# Reading a nanobody interface, swap by swap

The starting design is a 119-residue nanobody, modelled against the strands and loops of an RNA 2',3'-cyclic phosphodiesterase from Actinomycetota.

Target sequence: MTRAFISVPLPEMIRANLLELDRTQQGISWSPPGQWHITLQFFEDVDIKKVKELLLGMKAQGAVATIGPRVTRLGEEVLVVPVNGLSRLAEQVRSTMSPQSSGVSLPYVGHITLGRIKKIINADLEGVRIEGSFQVTELLLVESRGTPNGYSHSVVGSQRLV

Starting nanobody: QVQLQESGGGLVQPGGSLRLSCAASGFSLRYYIMSWVRQAPGEGREWVSTILGYDGTKYYADSVKGRFTIARDNVKNTLYLLMDSLKSDDTAVYYCARWDAEDLDYDYWGQGTQVTVSS

A model of the two together, with the target as the first chain:
Amino acid sequence: MTRAFISVPLPEMIRANLLELDRTQQGISWSPPGQWHITLQFFEDVDIKKVKELLLGMKAQGAVATIGPRVTRLGEEVLVVPVNGLSRLAEQVRSTMSPQSSGVSLPYVGHITLGRIKKIINADLEGVRIEGSFQVTELLLVESRGTPNGYSHSVVGSQRLV
Amino acid sequence: QVQLQESGGGLVQPGGSLRLSCAASGFSLRYYIMSWVRQAPGEGREWVSTILGYDGTKYYADSVKGRFTIARDNVKNTLYLLMDSLKSDDTAVYYCARWDAEDLDYDYWGQGTQVTVSS
Repeated sequence: MTRAFISVPLPEMIRANLLELDRTQQGISWSPPGQWHITLQFFEDVDIKKVKELLLGMKAQGAVATIGPRVTRLGEEVLVVPVNGLSRLAEQVRSTMSPQSSGVSLPYVGHITLGRIKKIINADLEGVRIEGSFQVTELLLVESRGTPNGYSHSVVGSQRLV
Repeated sequence: QVQLQESGGGLVQPGGSLRLSCAASGFSLRYYIMSWVRQAPGEGREWVSTILGYDGTKYYADSVKGRFTIARDNVKNTLYLLMDSLKSDDTAVYYCARWDAEDLDYDYWGQGTQVTVSS
């Protein structure tokens, strides 16, 4: 039983745009740039082999992801870049991985987590413009393991989209 | 302490209108994804509408599109559901709920307010 997620990886040019954001402000625990991603489905405790099998058998259309237009918060403590365009893809992933649908379903809200605000601060990236779009052509299954130094991510499966 | 308290429900005739309120305390609505969810007698919970915290984008279930409007007042820290053209199928207990980005699920719910649409 494993902590894992299905994600959309960021293309190099989108990652490069995000790297230009000024991340020097103290009081924020920044996500490592190598771990930036867009989660489609999270699993707190799952049989990773079964999820990989379902992912490899899935047929889904690609999508255009649009990031921004501004850095914002998702809750009081999480700094994000919003992502639009992935709702149908996220629903297809959810229905594939959990065929018994829940009766209470939030619409998918795409985002890239930049960091967590650890102290009350006002001078941060909130409101800074960051924009881009890209074609989603691949999904990754990522295993997430706790370590003494934080979480370690390992790609354990992938599927190309049409 | 996080609390959500709904109000504004009641008995209304088909075609009528109601405004539900959800007073929030212990957090600022402006940062959170907030939803209305309803539960009809003998049925499971049904998602109705969501408003995003960061840009105010609004989503609606197909069953209520064009008839219901979600809104919020960040000064009063209050979420609203404006319901027009009510039908008997809208009869339910209406809950407001706060989304948690860490758990990817709702973490706080109100106690609900009853809406009854009957002639």

Numbering runs sequentially along each chain, without an antibody scheme. The nanobody's first binding loop, CDR1, lies over target Arg73, Gly75 and Glu76. CDR2 reaches target Thr72, Pro82, Pro107 and Val109, while CDR3 meets target Phe42, Leu74, Val104 and Leu106. The framework also leans on the target loop from Val104 to Pro107.

All structures and binding effects here come from computation, not experiment. Each mutant is built from and compared with the template, meaning the best design so far.

## The tyrosines of CDR1 and CDR2

Lysine in place of Tyr32, in CDR1, is predicted to weaken binding greatly. The tyrosine rests against target Gly75 and Glu76. Lysine might seem a natural partner for that glutamate, but the mutant cannot be placed reliably, so its contacts are unknown.

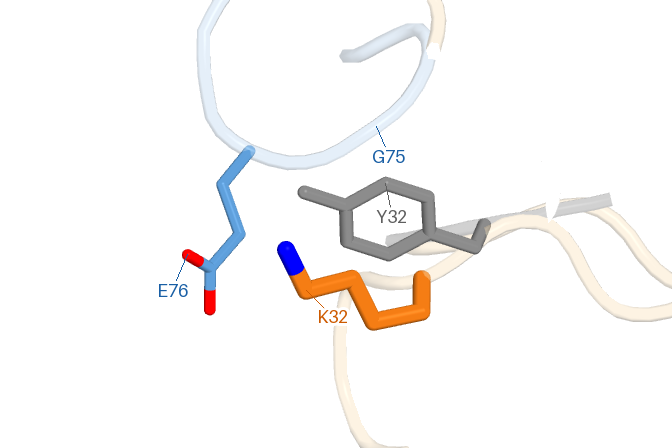
Lysine (orange) in place of Tyr32 (gray), with target Gly75 and Glu76 (blue). The close-ups each come from a single predicted structure, whose polar contacts are dashed; some don't hold up in repeat predictions, and the text doesn't count them.

With glycine in place of Tyr54, in CDR2, predicted binding is sharply reduced. The mutant's position is uncertain, but glycine has no side chain to replace the ring that covers target Thr72 and Pro82.

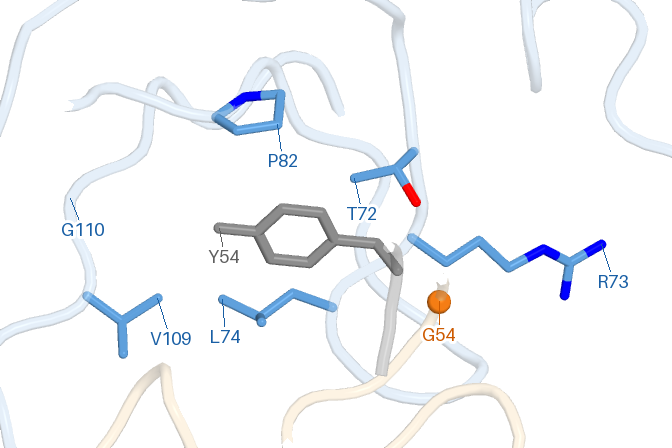
Glycine in place of Tyr54, near target Thr72 and Pro82.

Asparagine in place of Tyr54 ranks worse, though less drastically. Again the model settles on no dependable arrangement. A small polar group may substitute for only part of what tyrosine offers.

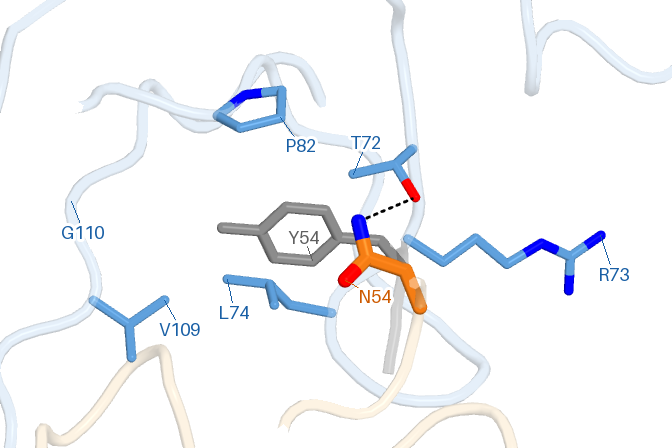
Asparagine in place of Tyr54, near target Thr72 and Pro82.

Methionine in place of Tyr54 is predicted to be very harmful. Its contacts are also unresolved, but the result suggests that hydrophobic bulk alone does not satisfy target Thr72 and Pro82.

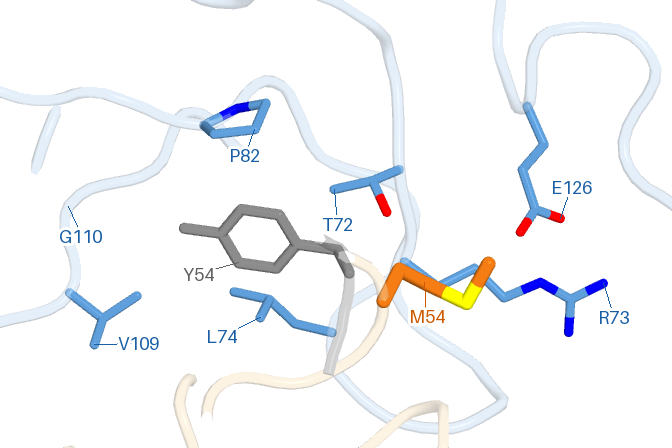
Methionine in place of Tyr54, near target Thr72 and Pro82.

Back in CDR1, phenylalanine in place of Tyr32 ranks far worse. Only a hydroxyl is removed, which points to a polar role near target Glu76, although there is no trustworthy model of the mutant complex to confirm it.

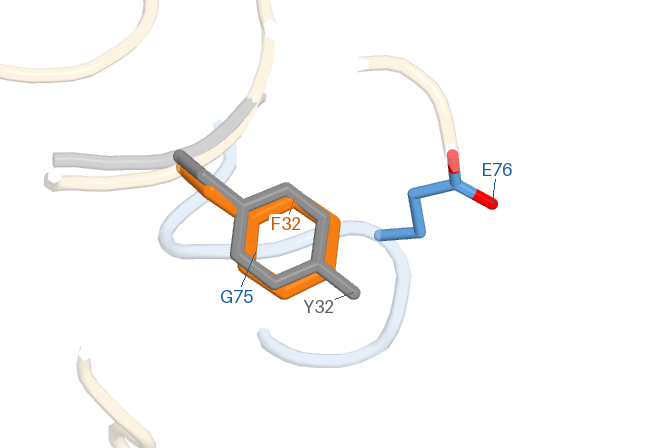
Phenylalanine in place of Tyr32, beside target Gly75 and Glu76.

## CDR3 and target Phe42

Threonine in place of Asp103 is predicted to boost binding substantially. The aspartate has no lasting contact, whereas threonine settles against target Phe42, plausibly because an uncharged side chain with a methyl group suits an aromatic surface. Nearby, binder Glu102 gains a salt bridge to target Arg3, and binder Trp99 trades target Leu106 for Val109. This mutant becomes the template.

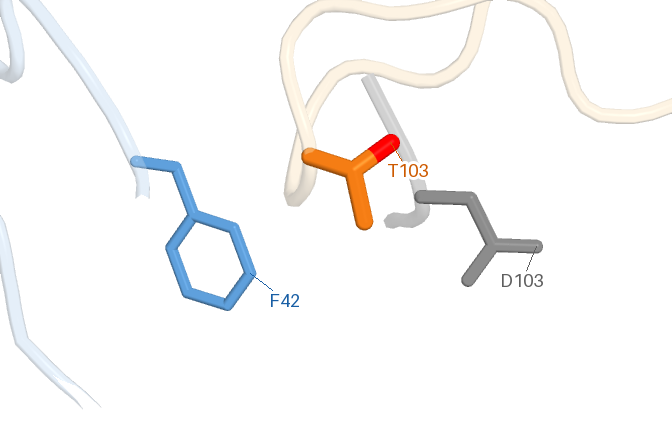
Threonine in place of Asp103, beside target Phe42.

Isoleucine in place of Thr103 is predicted to diminish binding. It still meets target Phe42, and framework Arg45 gains a backbone hydrogen bond with target Val104, so the contacts do not explain the drop. Threonine stays.

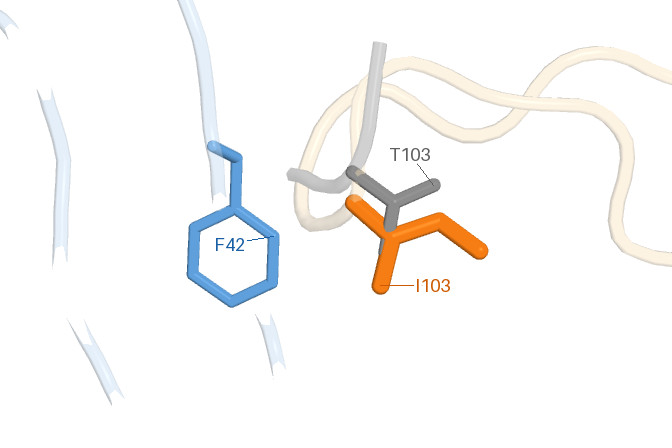
Isoleucine in place of Thr103, beside target Phe42.

Valine in place of Glu102, together with glutamate in place of Asp105, ranks far worse. In the template, Glu102 pairs with target Arg3 and Arg116, while Asp105 only grazes target Leu106. The mutant has no reliable placement, and neither swap can be blamed alone.

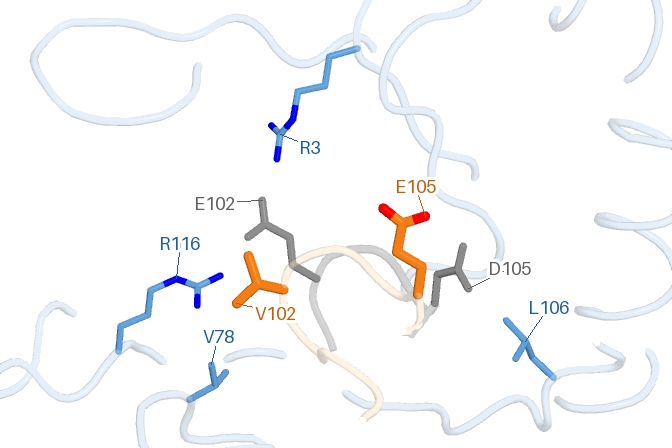
Valine in place of Glu102 and glutamate in place of Asp105, overlaid on the template's pose, with target Arg3, Leu106 and Arg116.

## Around the target's Thr72 to Gly75 strand

Asparagine in place of Gly53, in CDR2, is predicted to strengthen binding greatly. Glycine makes no persistent contact, but asparagine hydrogen-bonds to the backbone of target Arg73, and binder Trp99 now reaches target Leu74. An amide is a good partner for exposed backbone, which likely explains the gain. Asn53 joins the template.

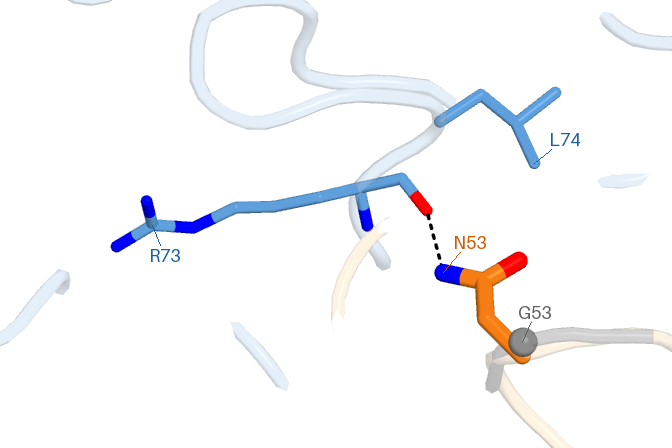
Asparagine in place of Gly53, with target Arg73 and Leu74.

Phenylalanine in place of Ile33, in CDR1, ranks far worse. Both side chains touch target Leu74 and Val109, but the larger ring seems to disturb its neighbors. Although binder Tyr54 picks up target Val80, binder Thr50 loses target Pro107, Trp99 loses target Val109, and Ala101 loses its backbone hydrogen bond to target His111.

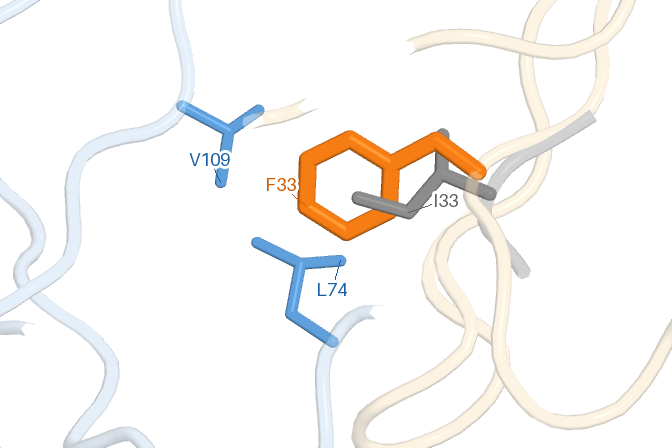
Phenylalanine in place of Ile33, with target Leu74 and Val109.

Predicted binding is much reduced by phenylalanine in place of Tyr54. The ring keeps target Thr72, Leu74 and Pro82 and adds Val80 and Val109, so lost packing is no explanation. The hydroxyl appears to matter, though the contacts show no partner for it.

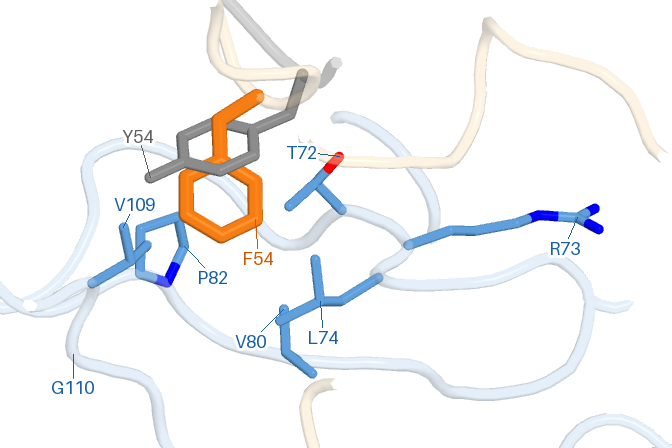
Phenylalanine in place of Tyr54, among target Thr72, Leu74, Val80, Pro82 and Val109.

## The hydrophobic surface at target Leu74, Leu106 and Val109

Leucine in place of Tyr106, in CDR3, is predicted to be harmless, ranking about level with the template. Either side chain lies against the target's own Leu106, so a ring seems dispensable. Other contacts shift both ways: binder Trp99 exchanges target Leu74 for Pro107, for example, and binder Tyr32 loses a hydrogen bond to the backbone of target Glu76. The template stays as it is.

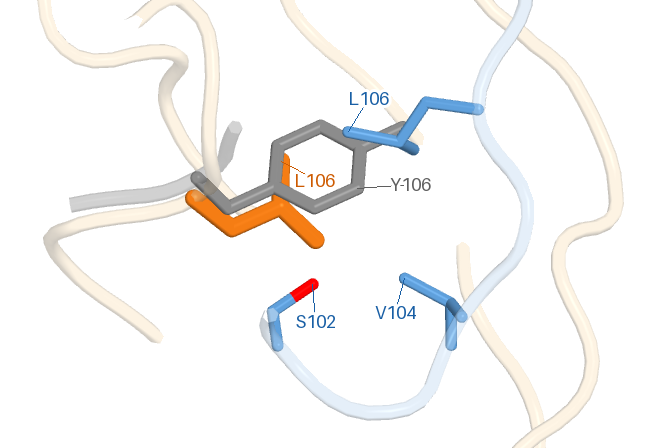
Leucine in place of binder Tyr106, near target Val104 and Leu106.

Alanine in place of Leu52 in CDR2, combined with proline in place of Ala101 in CDR3, is predicted to weaken binding severely. The shortened residue 52 no longer reaches target Val109. Proline keeps the contact with target Leu74 but has no backbone NH, and the hydrogen bond to target His111 disappears. Either loss could be responsible.

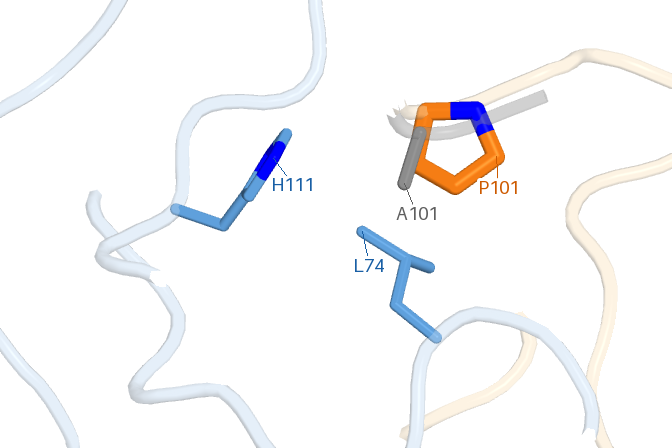
Proline in place of Ala101, with target Leu74 and His111.

Valine in place of Ile33, paired with leucine in place of Tyr106, is predicted to be helpful. Valine gives up target Val109 and only skims Leu74, while the new leucine keeps the contact with target Leu106. Because the leucine alone makes little difference on this template, valine probably supplies the gain, though the contacts do not show how. Both swaps are carried forward.

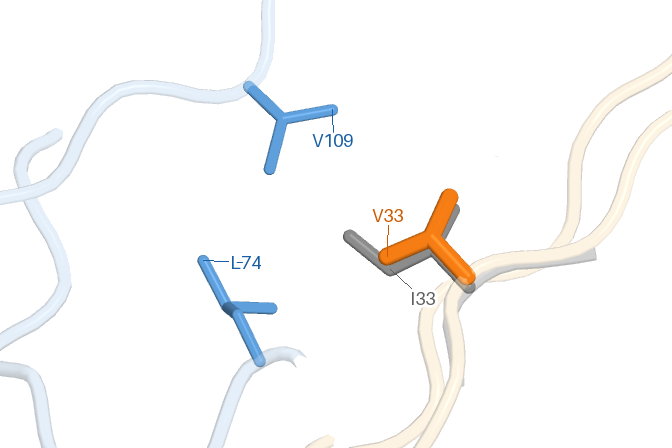
Valine in place of Ile33, with target Leu74 and Val109.

## CDR3 from Trp99 to Glu102

With valine in place of Glu102, predicted binding is essentially unchanged. Salt bridges to target Arg3 and Arg116 give way to glancing contact with those residues and Phe42, so the charge pairs may barely repay the cost of shedding water. This casts suspicion on glutamate at 105, or the combination, in the earlier double mutant, although the template has since changed. Glu102 stays.

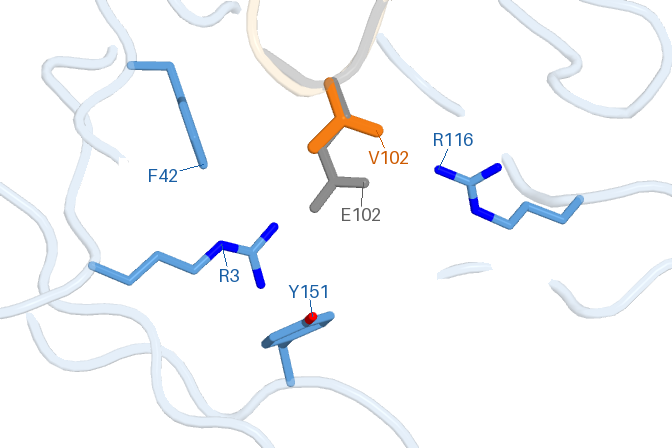
Valine in place of Glu102, near target Arg3, Phe42 and Arg116.

Isoleucine in place of Trp99 is predicted to diminish binding steeply. Tryptophan spans target Leu74 and Val109, whereas isoleucine touches target Leu106 instead. Binder Tyr54 also loses target Leu74, and binder Leu104 loses target Thr39. New contacts elsewhere apparently cannot replace the broad indole ring.

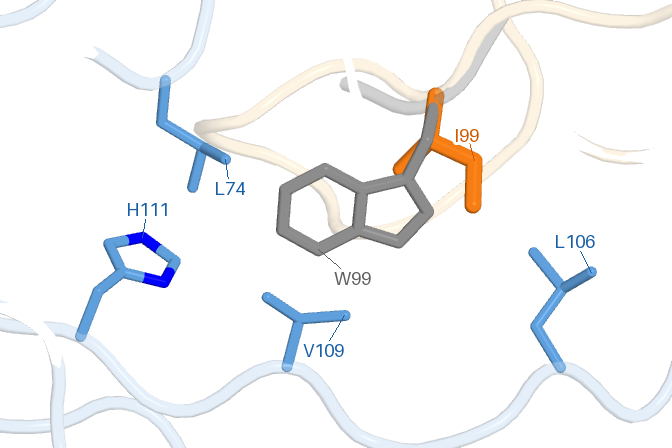
Isoleucine in place of Trp99, among target Leu74, Leu106, Val109 and His111.

## Tyr54 and the neighboring loops

Asparagine in place of Tyr54, with valine in place of Thr103, ranks worse. Valine maintains the contact with target Phe42, but asparagine loses target Leu74 and hardly reaches Thr72 and Pro82. That fits the earlier asparagine mutant, though valine may contribute too.

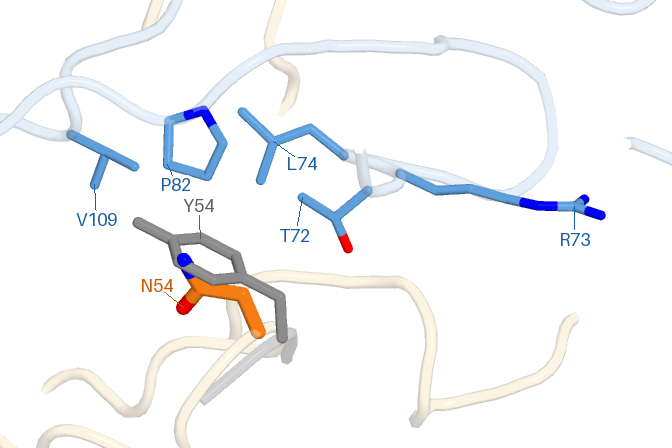
Asparagine in place of Tyr54, near target Thr72, Leu74 and Pro82.

Isoleucine in place of Tyr31, in CDR1, plus histidine in place of Tyr54 is predicted to weaken binding. Isoleucine preserves the backbone hydrogen bond with target Gly75 but loses target Arg73, while histidine holds target Thr72 and Pro82 but loses Leu74. Binder Ser28 also drops its hydrogen bond to target Glu76. Both swaps thin the coverage of this strand, and their effects cannot be separated.

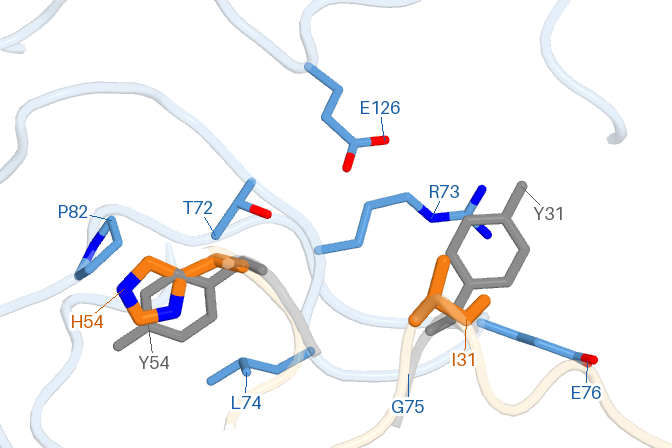
Isoleucine in place of Tyr31 and histidine in place of Tyr54, along target Thr72 to Glu76 and Pro82.

## The whole interface

The best design in the series carries Val33, Asn53, Thr103 and Leu106. It ranks far better than the start, and its interface is predicted with confidence.

Final nanobody: QVQLQESGGGLVQPGGSLRLSCAASGFSLRYYVMSWVRQAPGEGREWVSTILNYDGTKYYADSVKGRFTIARDNVKNTLYLLMDSLKSDDTAVYYCARWDAETLDLDYWGQGTQVTVSS

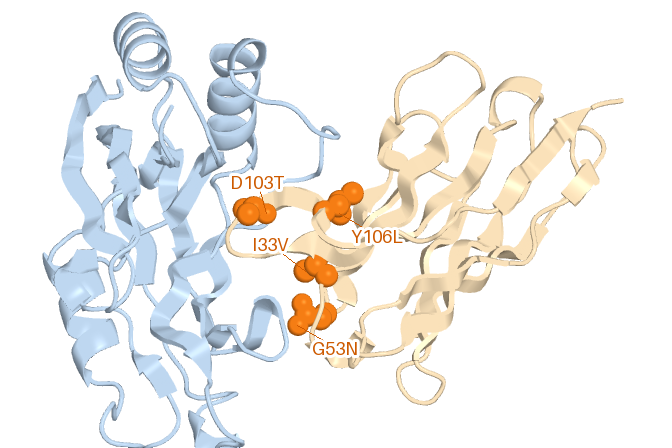
The final complex, with the target pale blue, the nanobody pale orange and side chains that differ from the start as orange spheres.

The predictions favor a binder that covers the target from Thr72 to Glu76 with both rings and hydrogen bonds. That means tyrosine at binder positions 32 and 54, asparagine at 53 to meet the target backbone and, less certainly, tyrosine at 31. Over target Leu74 and Val109, they favor a broad tryptophan at 99 with a compact valine at 33, and Leu52 and Ala101 are safest left alone. Against target Phe42, threonine at 103 is preferred to either charged aspartate or larger isoleucine.

Binder positions 102 and 106 look more forgiving, accepting valine and leucine respectively. The changes to avoid, by these predictions, are a bulky ring at 33, a smaller side chain at 99, and replacing the tyrosine at 32 or 54, even with a residue as similar as phenylalanine.